Shaping a nanobody against the DH domain of Rho guanine nucleotide exchange factor 7

Our target is the DH domain of human Rho guanine nucleotide exchange factor 7: YYNVVLQNILETENEYSKELQTVLSTYLRPLQTSEKLSSANISYLMGNLEEICSFQQMLVQSLEECTKLPEAQQRVGGCFLNLMPQMKTLYLTYCANHPSAVNVLTEHSEELGEFMETKGASSPGILVLTTGLSKPFMRLDKYPTLLKELERHMEDYHTDRQDIQKSMAAFKNLSAQCQEV

Our starting nanobody is: QVQLVESGGGLVQAGGSLRLSCAASRYTSRYNLGAWFRRAPGKEREFVAAINGYIGLAYYADSVKGRFTISRDHAKNTVSLQMNSLRPEDTAVYYCAISKGDNTDLDADDNFYWGQGTRVTVSA

Here is the predicted structure of the unmutated complex.
């Protein structure tokens, strides 16, 4: 049952990473070359999403390597803790940029919506864009629940249990900090 | 499993105001779209307004821009619609909707949980 929960964490991390890649490749990078908005406004809109996407691809790879080990040797909590300093920096930076992104979205809503629709987004395209830009916040909020389910199915003496508990606490704190920025 | 309960409908004269409210009976993610749709007699259901609860951006149908304001209260798990400068053509049953997951296609009914509707009648 532990393996089922771990596979779900991996599958949803893959989905999240793919969703970020889609937001960047299908919408934001074409917007960048379209001359529809200034380079400053594009930068405000994107924030550091490129860096988050690159990091999430690395996280997926780390989790995949973990799942190839026998259950007793799997260090999922350790994996998250080792990467936690990078995650904090990346996600706090993204959250701090949020007011700037919202200003661009508000000021250019009609133009951005139309652009999104030319790239295949369902109407209204602005909702596809705003939802895409919210995906890092959505994923960050899910980690404590995902890790709690993994902990519930661990053996009591599993060496990763303490690191899972520390990771859950760290994600709760990070999510709270992002909501206050 | 999510039940949505609308309130605040009623009879109002043209130029008046109403505030609709929608409460979810079970927890919903703040990241799901909150939305209002309406169905006038003899017509198809049409989009009125939507809001992303995390980014806070609202989108409105052209027919209601400047008159209606959608809002969402995360702590109360509610979606509200302030309707000002009401016109007889705003007469309809108003439905609260909350998206399933991160769905944004407003034309796909299966993407949403739906309320039972609250009737708004605007007299001349």
């Amino acid at each position: 049952y532990y393996n089922v929960v771990l596979q779900n964490i991996l599958e949803t991390e893959n989905e999240y990473s793919k969703e970020l890649q889609t937001v960047l490749s299908t919408y934001l990078r074409p917007l960048q070359t379209s001359e529809k908005l200034s380079s400053a406004n594009i930068s405000y809109l994107m924030g550091n999403l490129e860096e988050i996407c690159s990091f999430q691809q690395m996280l997926v790879q780390s989790l995949e390597e973990c799942t190839k080990l026998p259950e007793a040797q799997q260090r999922v909590g350790g994996c998250f803790l080792n990467l936690m300093p990078q995650m904090k920096t990346l996600y706090l930076t993204y959250c701090a940029n949020h007011p700037s992104a919202v200003n661009v979205l508000t000021e250019h809503s009609e133009e951005l919506g139309e652009f999104m629709e030319t790239k295949g987004a369902s109407s209204p395209g602005i909702l596809v864009l705003t939802t895409g830009l919210s995906k890092p916040f959505m994923r960050l909020d899910k980690y404590p629940t995902l890790l709690k389910e993994l902990e519930r199915h661990m053996e009591d003496y599993h060496t990763d249990r303490q690191d899972i508990q520390k990771s859950m606490a760290a994600f709760k704190n990070l999510s709270a900090q992002c909501q206050e920025v | 499993q999510v039940q949505l309960v609308e309130s605040g409908g009623g009879l109002v004269q043209a130029g008046g105001s109403l505030r609709l409210s929608c409460a979810a009976s079970r927890y919903t993610s703040r990241y799901n779209l909150g939305a209002w749709f309406r169905r006038a007699p003899g017509k198809e259901r049409e989009f009125v307004a939507a809001i992303n609860g995390y980014i806070g951006l609202a989108y409105y149908a052209d027919s209601v821009k400047g008159r209606f304001t959608i809002s969402r209260d995360h702590a109360k798990n509610t979606v509200s619609l302030q309707m000002n400068s009401l016109r007889p053509e705003d007469t309809a049953v108003y439905y609260c909707a909350i998206s399933k997951g991160d769905n944004t296609d407003l034309d796909a009914d299966d993407n949403f949980y739906w309320g039972q509707g609250t009737r708004v009648t605007v007299s001349a």

The site is mostly helical. The target offers a largely nonpolar patch around Leu105, Pro124, Leu127 and Val128, continuing past Thr130 and Thr131 to Phe137 and Met138, with charged Glu19, Lys135 and Asp141 nearby. Nothing here is measured experimentally; structures and binding effects are both computational predictions.

Numbering runs sequentially along each chain, without an antibody scheme. Swaps are always in the nanobody, and the residues it touches are always the target's. Each round is compared with the best design so far, the reference.

We begin with L57I/N103S/T104L. Leu57 in CDR2 grazes Leu105, Thr106 and Thr130; in CDR3, Asn103 has no steady partner and Thr104 rests on Leu127, Val128 and Thr131. The modelled interaction gets slightly stronger, and this becomes the reference. Ile57 settles against Val102, Leu105 and Thr106, Ser103 brushes Glu19 and Lys135, and Leu104 lets go of Leu127. Closer CDR2 packing may explain the gain.

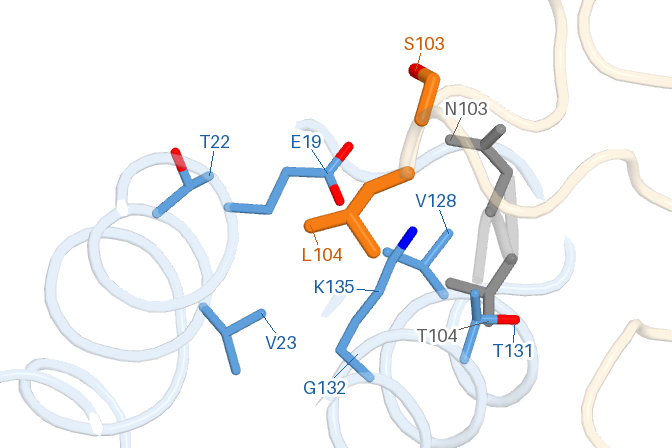
T104L/N103S is shown near target Val128, Thr131 and Lys135, with old side chains gray, new ones orange and target residues blue. Dashes in these pictures mark polar contacts in a single prediction; the description keeps to bonds found in a majority of the models.

Round two is I57R/L104I. Ile57 has those nonpolar contacts, and Leu104 lies on Val128 and Thr131. The pair is predicted to diminish binding. Ile104 keeps the same partners, while Arg57 trades its packing for a hydrogen bond to Ser109, probably a poor exchange on a greasy surface.

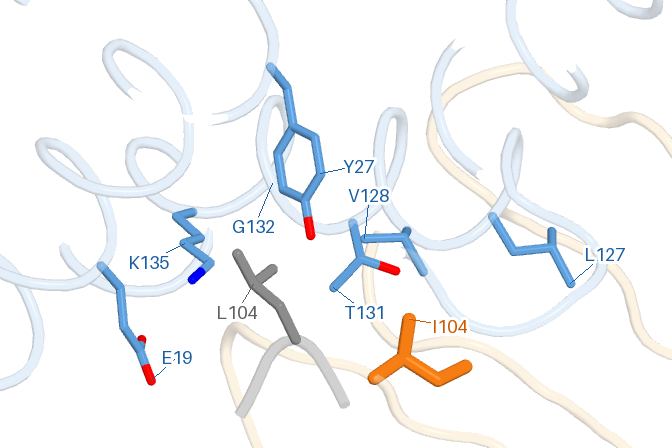
L104I appears beside target Val128 and Thr131.

Next comes N32Q/L106V/A108K. Asn32 skims Met138, Leu106 touches Ser122, Leu127 and Val128, and Ala108 has no stable contact. Predicted binding holds level, so the reference stays. Val106 retains only Leu127 and the other positions gain nothing, suggesting that some of leucine's contacts are dispensable.

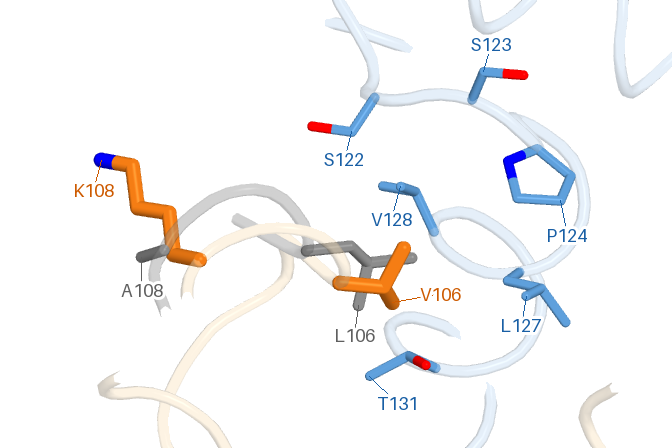
L106V/A108K is drawn with target Ser122, Leu127 and Val128.

In S29N/N32Q, the outgoing CDR1 residues only brush Asp141 and Met138, respectively. The modelled interaction is essentially unchanged. Asn29 hydrogen-bonds to Asp141 and Gln32 leans on Met138, but lost packing elsewhere, including on Thr130, may cancel this. Neither swap is kept.

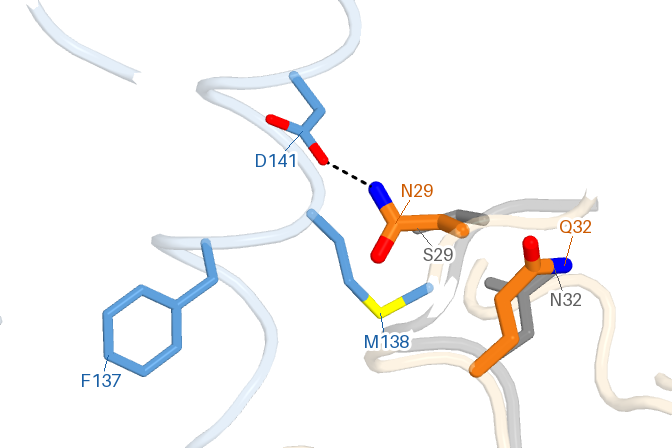
S29N/N32Q is shown by target Met138 and Asp141.

Now consider I57L/S103T/L104V. Ile57 covers Val102, Leu105 and Thr106, Ser103 grazes Lys135, and Leu104 meets Val128 and Thr131. The modelled interaction gets weaker. Leu57 loses Thr106, Thr103 stays peripheral and Val104 adds Leu127. The cost may lie nearby, where the binder's Asp102 approaches the like-charged Glu19 and its Asp105 loses a hydrogen bond to Ser122.

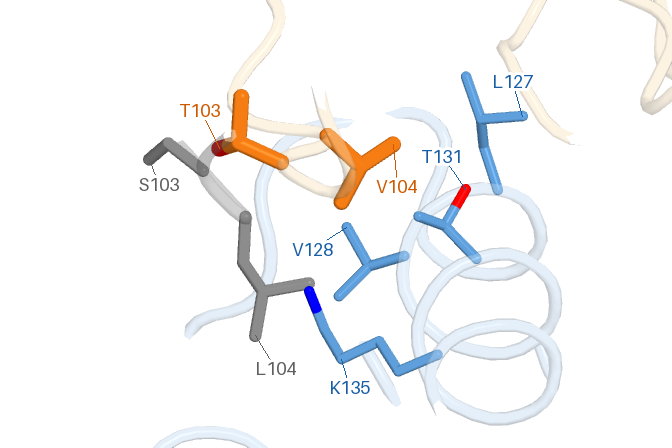
S103T/L104V appears with target Val128, Thr131 and Lys135.

Round six brings Y59L/D105I/L106P. Tyr59 spans Ile126, Leu127 and Thr130, while Asp105 and the backbone of Leu106 hydrogen-bond to Ser122. Computed binding diminishes. Leu59 reaches only Ile126, Ile105 finds no steady partner, and Pro106 bonds to Ser122 through its backbone but lacks leucine's packing. Thinner coverage around target Leu127 is a plausible cause.

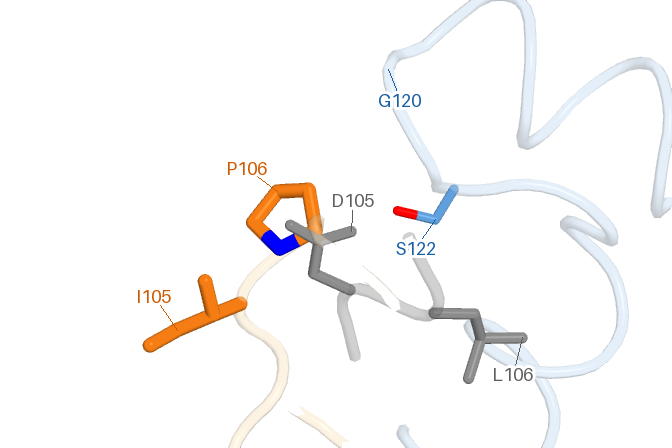
D105I/L106P is shown near target Gly120 and Ser122.

With Y54F/I57L, we change Tyr54, which lies against His98, Leu133, Ser134 and Phe137, and Ile57 on the Leu105 patch. The prediction hardly moves, and the reference stands. Phe54 keeps His98 and Phe137, and Leu57 keeps Leu105 and Thr106. In this pose, the tyrosine hydroxyl appears to matter little.

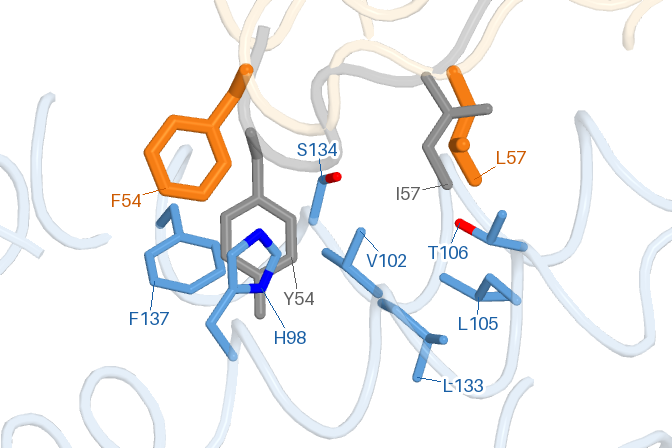
Y54F/I57L is drawn among target His98, Leu105 and Phe137.

Round eight is I55V/Y59W/L104F. Ile55 touches Leu105 and Thr130, Tyr59 sits by Ile126, and Leu104 covers Val128 and Thr131. Together they weaken the modelled interaction. Val55 touches just Val102, although Trp59 spreads to Ser109 and Glu110, and Phe104 to Val23 and Lys135. The bigger rings may fit awkwardly, or shortening Ile55 may outweigh their added reach.

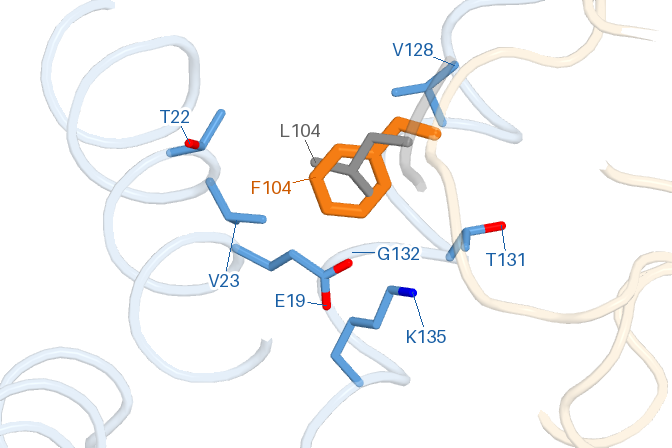
L104F appears among target Val23, Val128 and Lys135.

Then we have G101V/L106I. The Gly101 backbone hydrogen-bonds to Lys135, and Leu106 contacts Ser122, Leu127 and Val128. Binding is predicted to stay about the same, so neither carries forward. The pose shifts: Val101 has no lasting contact, Ile106 meets Pro124, and the binder's Asn32 gains packing as its Tyr31 loses some, perhaps an even trade.

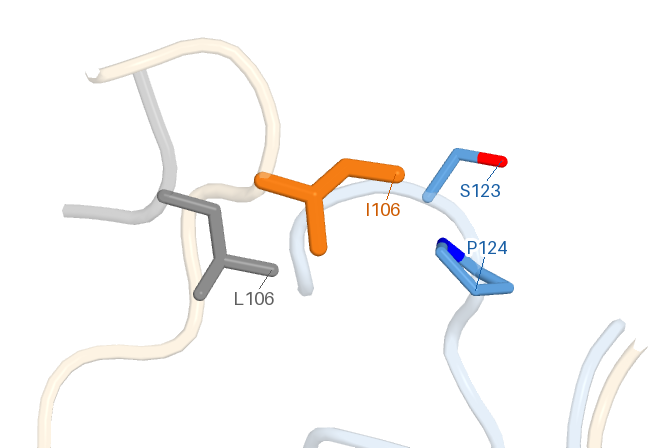
L106I is shown beside target Ser123 and Pro124.

Round ten tries R30S/I57F/L106I. Arg30 rests on Gln179, Ile57 on the Leu105 patch, and Leu106 around Leu127. This combination is predicted to boost binding, and becomes the reference. Phe57 bridges Leu105, Thr106, Ile126 and Thr130, Ser30 makes only glancing contacts, and Ile106 holds Leu127. A ring joining two nonpolar stretches is an appealing explanation, though contacts also change elsewhere, with the binder's Asn32 and Tyr54 taking over Met138 from Tyr31.

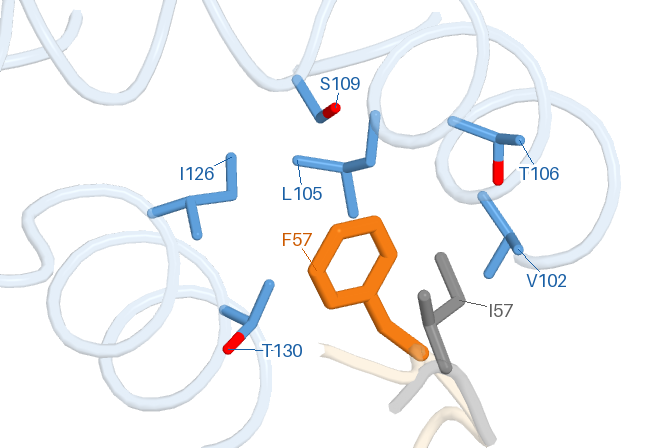
I57F is drawn with target Leu105, Thr106, Ile126 and Thr130.

From there comes N52H/Y54L/L104E. Asn52 hydrogen-bonds to Ser134, Tyr54 now covers Phe137 and Met138 and bonds to Asp141, and Leu104 remains on Val128 and Thr131. The modelled interaction gets much weaker. His52 bonds to Thr130 and Thr131, but Leu54 abandons tyrosine's partners, and Glu104 lies against Val128 and Lys135. Losing the ring and placing a charge against valine could both be costly.

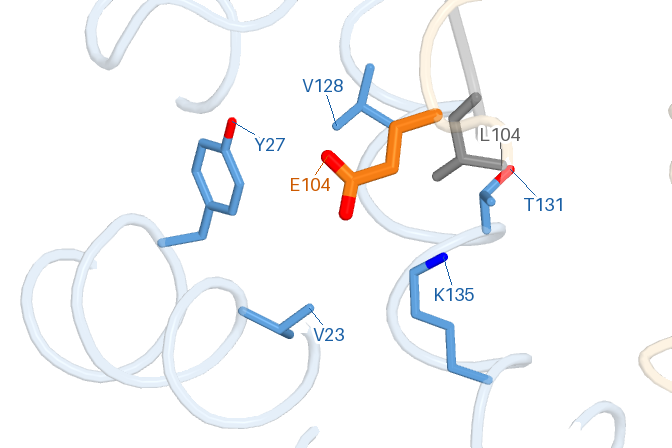
L104E appears by target Val128 and Lys135.

In F57I/Y59V, Phe57 starts out bridging Leu105 and Ile126, with Tyr59 on Pro124 and Ile126. Predicted binding diminishes. Ile57 retains only Leu105 and Thr130, while Val59 keeps both partners and adds Leu127. Small branched side chains probably cover this surface less fully than the rings.

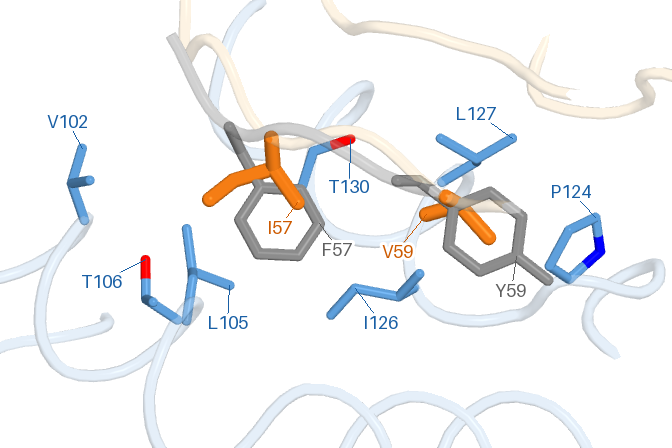
F57I/Y59V is shown against target Leu105, Pro124 and Ile126.

Round thirteen is S29H/N32F/N52L. Ser29 skims Asp141, while Asn32 and Asn52 hydrogen-bond to Thr131 and Ser134, respectively. There is no appreciable change in computed binding, and we keep the reference. His29 bonds to Asp141, Phe32 lies on Thr131 and Met138, and Leu52 meets Thr130, apparently offsetting the lost hydrogen bonds.

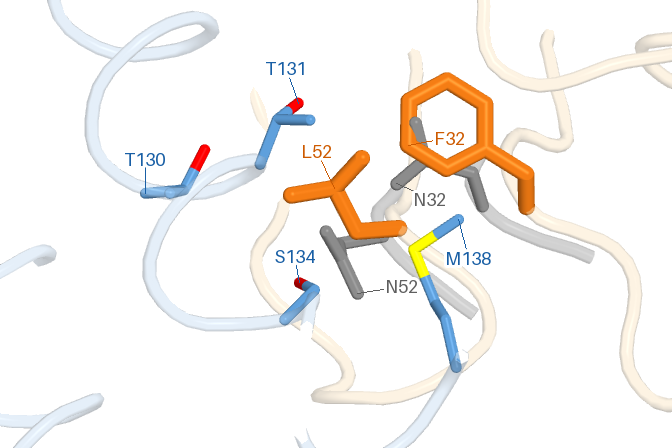
N32F/N52L is drawn near target Thr130, Thr131 and Met138.

S29Y/N52Y revisits Ser29, near Asp141, and Asn52, bonded to Ser134. Here the modelled interaction weakens. Yet Tyr29 reaches Asp141, Lys142 and Thr145, and Tyr52 hydrogen-bonds to Thr131 and the Leu127 backbone. The binder's Asn32 loses its bond to Thr131, but the contacts do not clearly explain the result.

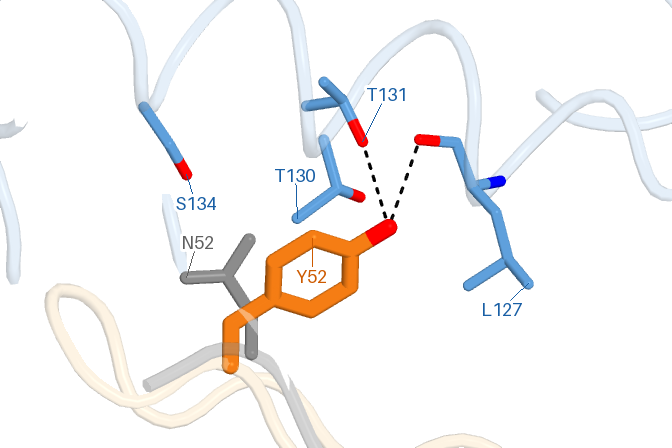
N52Y appears with target Leu127, Thr130 and Thr131.

Now take Y54Q/F57Q/L104Y. Tyr54 sits on Phe137, Met138 and Asp141, Phe57 on Leu105 and Ile126, and Leu104 on Val128 and Thr131. These swaps are predicted to diminish binding sharply. No reliable pose emerges, so we cannot describe new contacts. Replacing both CDR2 rings with flexible polar side chains plausibly removes key anchors, though Tyr104 may contribute.

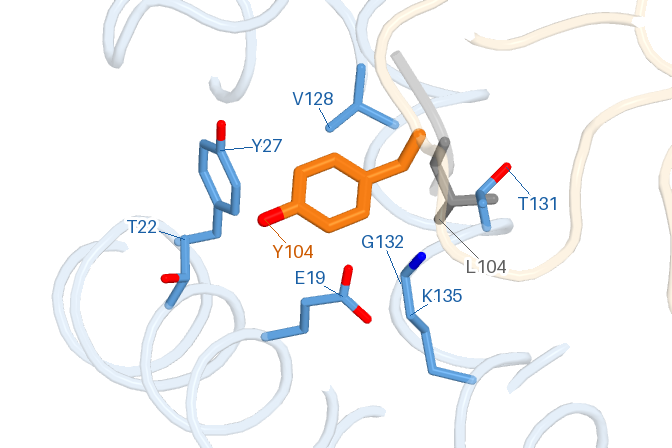
L104Y is shown, in an uncertain pose, near target Val128 and Thr131.

Round sixteen is L104T/D107N. Leu104 touches Val128 and Thr131, and Asp107 has no steady partner. The modelled interaction gets stronger, giving us a new reference. The restored Thr104 adds Leu127, the binder's Ile106 gains Pro124, and Asn107 remains unengaged. Compact threonine may suit this pose, or removing a negative charge may help; the round cannot separate them.

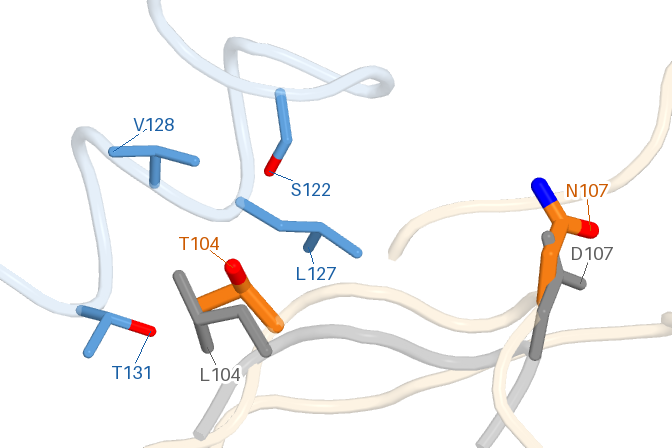
L104T/D107N is drawn beside target Leu127, Val128 and Thr131.

In Y59W/I106W, Tyr59 starts on Pro124, Ile126 and Leu127, and Ile106 on Pro124. The expected effect is diminished binding. Trp59 keeps the same partners, and Trp106 adds Leu127 as the binder's Thr104 loses it. Crowding is a possible reason.

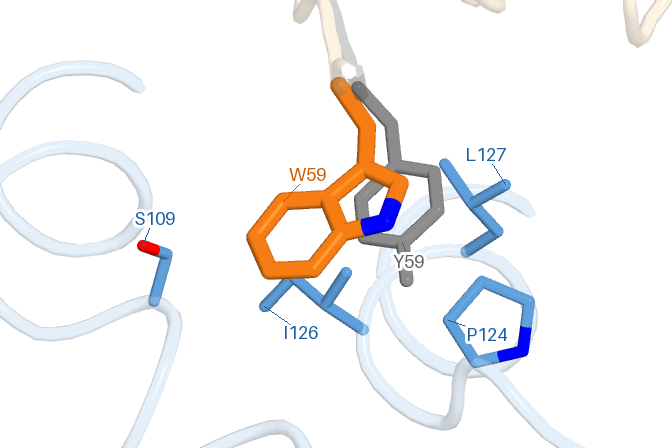
Y59W appears against target Pro124, Ile126 and Leu127.

The best design overall therefore comes from round sixteen. It carries R30S/L57F/N103S/L106I/D107N relative to the start, with a confidently modelled interface and much stronger predicted binding.

Its sequence is: QVQLVESGGGLVQAGGSLRLSCAASRYTSSYNLGAWFRRAPGKEREFVAAINGYIGFAYYADSVKGRFTISRDHAKNTVSLQMNSLRPEDTAVYYCAISKGDSTDINADDNFYWGQGTRVTVSA

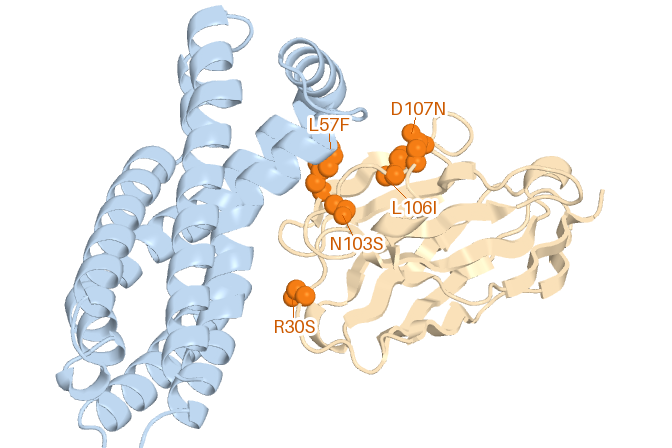
The whole complex shows the target in pale blue and the nanobody in pale orange, with side chains that differ from the start as orange spheres.

So what does this target want? The predictions favor an aromatic, hydrophobic CDR2: Tyr54 on Phe137 and Met138 with a hydrogen bond to Asp141, Ile55 against His98 and Thr130, Phe57 between Leu105 and Ile126, and Tyr59 over Pro124, Ile126 and Leu127. In CDR3 they favor modest side chains, with Thr104 on Leu127, Val128 and Thr131, and Ile106 on Pro124. Polar links complete the modelled interface, from the binder's Asn32 to Thr131, Asp102 to Lys135, and framework His74 to Gln179.

Because the swaps come in groups, individual lessons remain inferences. Still, the predictions argue against charged or polar residues at binder position 57, losing the ring at 54, replacing Tyr59 with either something smaller or tryptophan, and putting an acid or a large ring at 104. They favor a close fit over the nonpolar patch, and simply adding contacts does not guarantee one.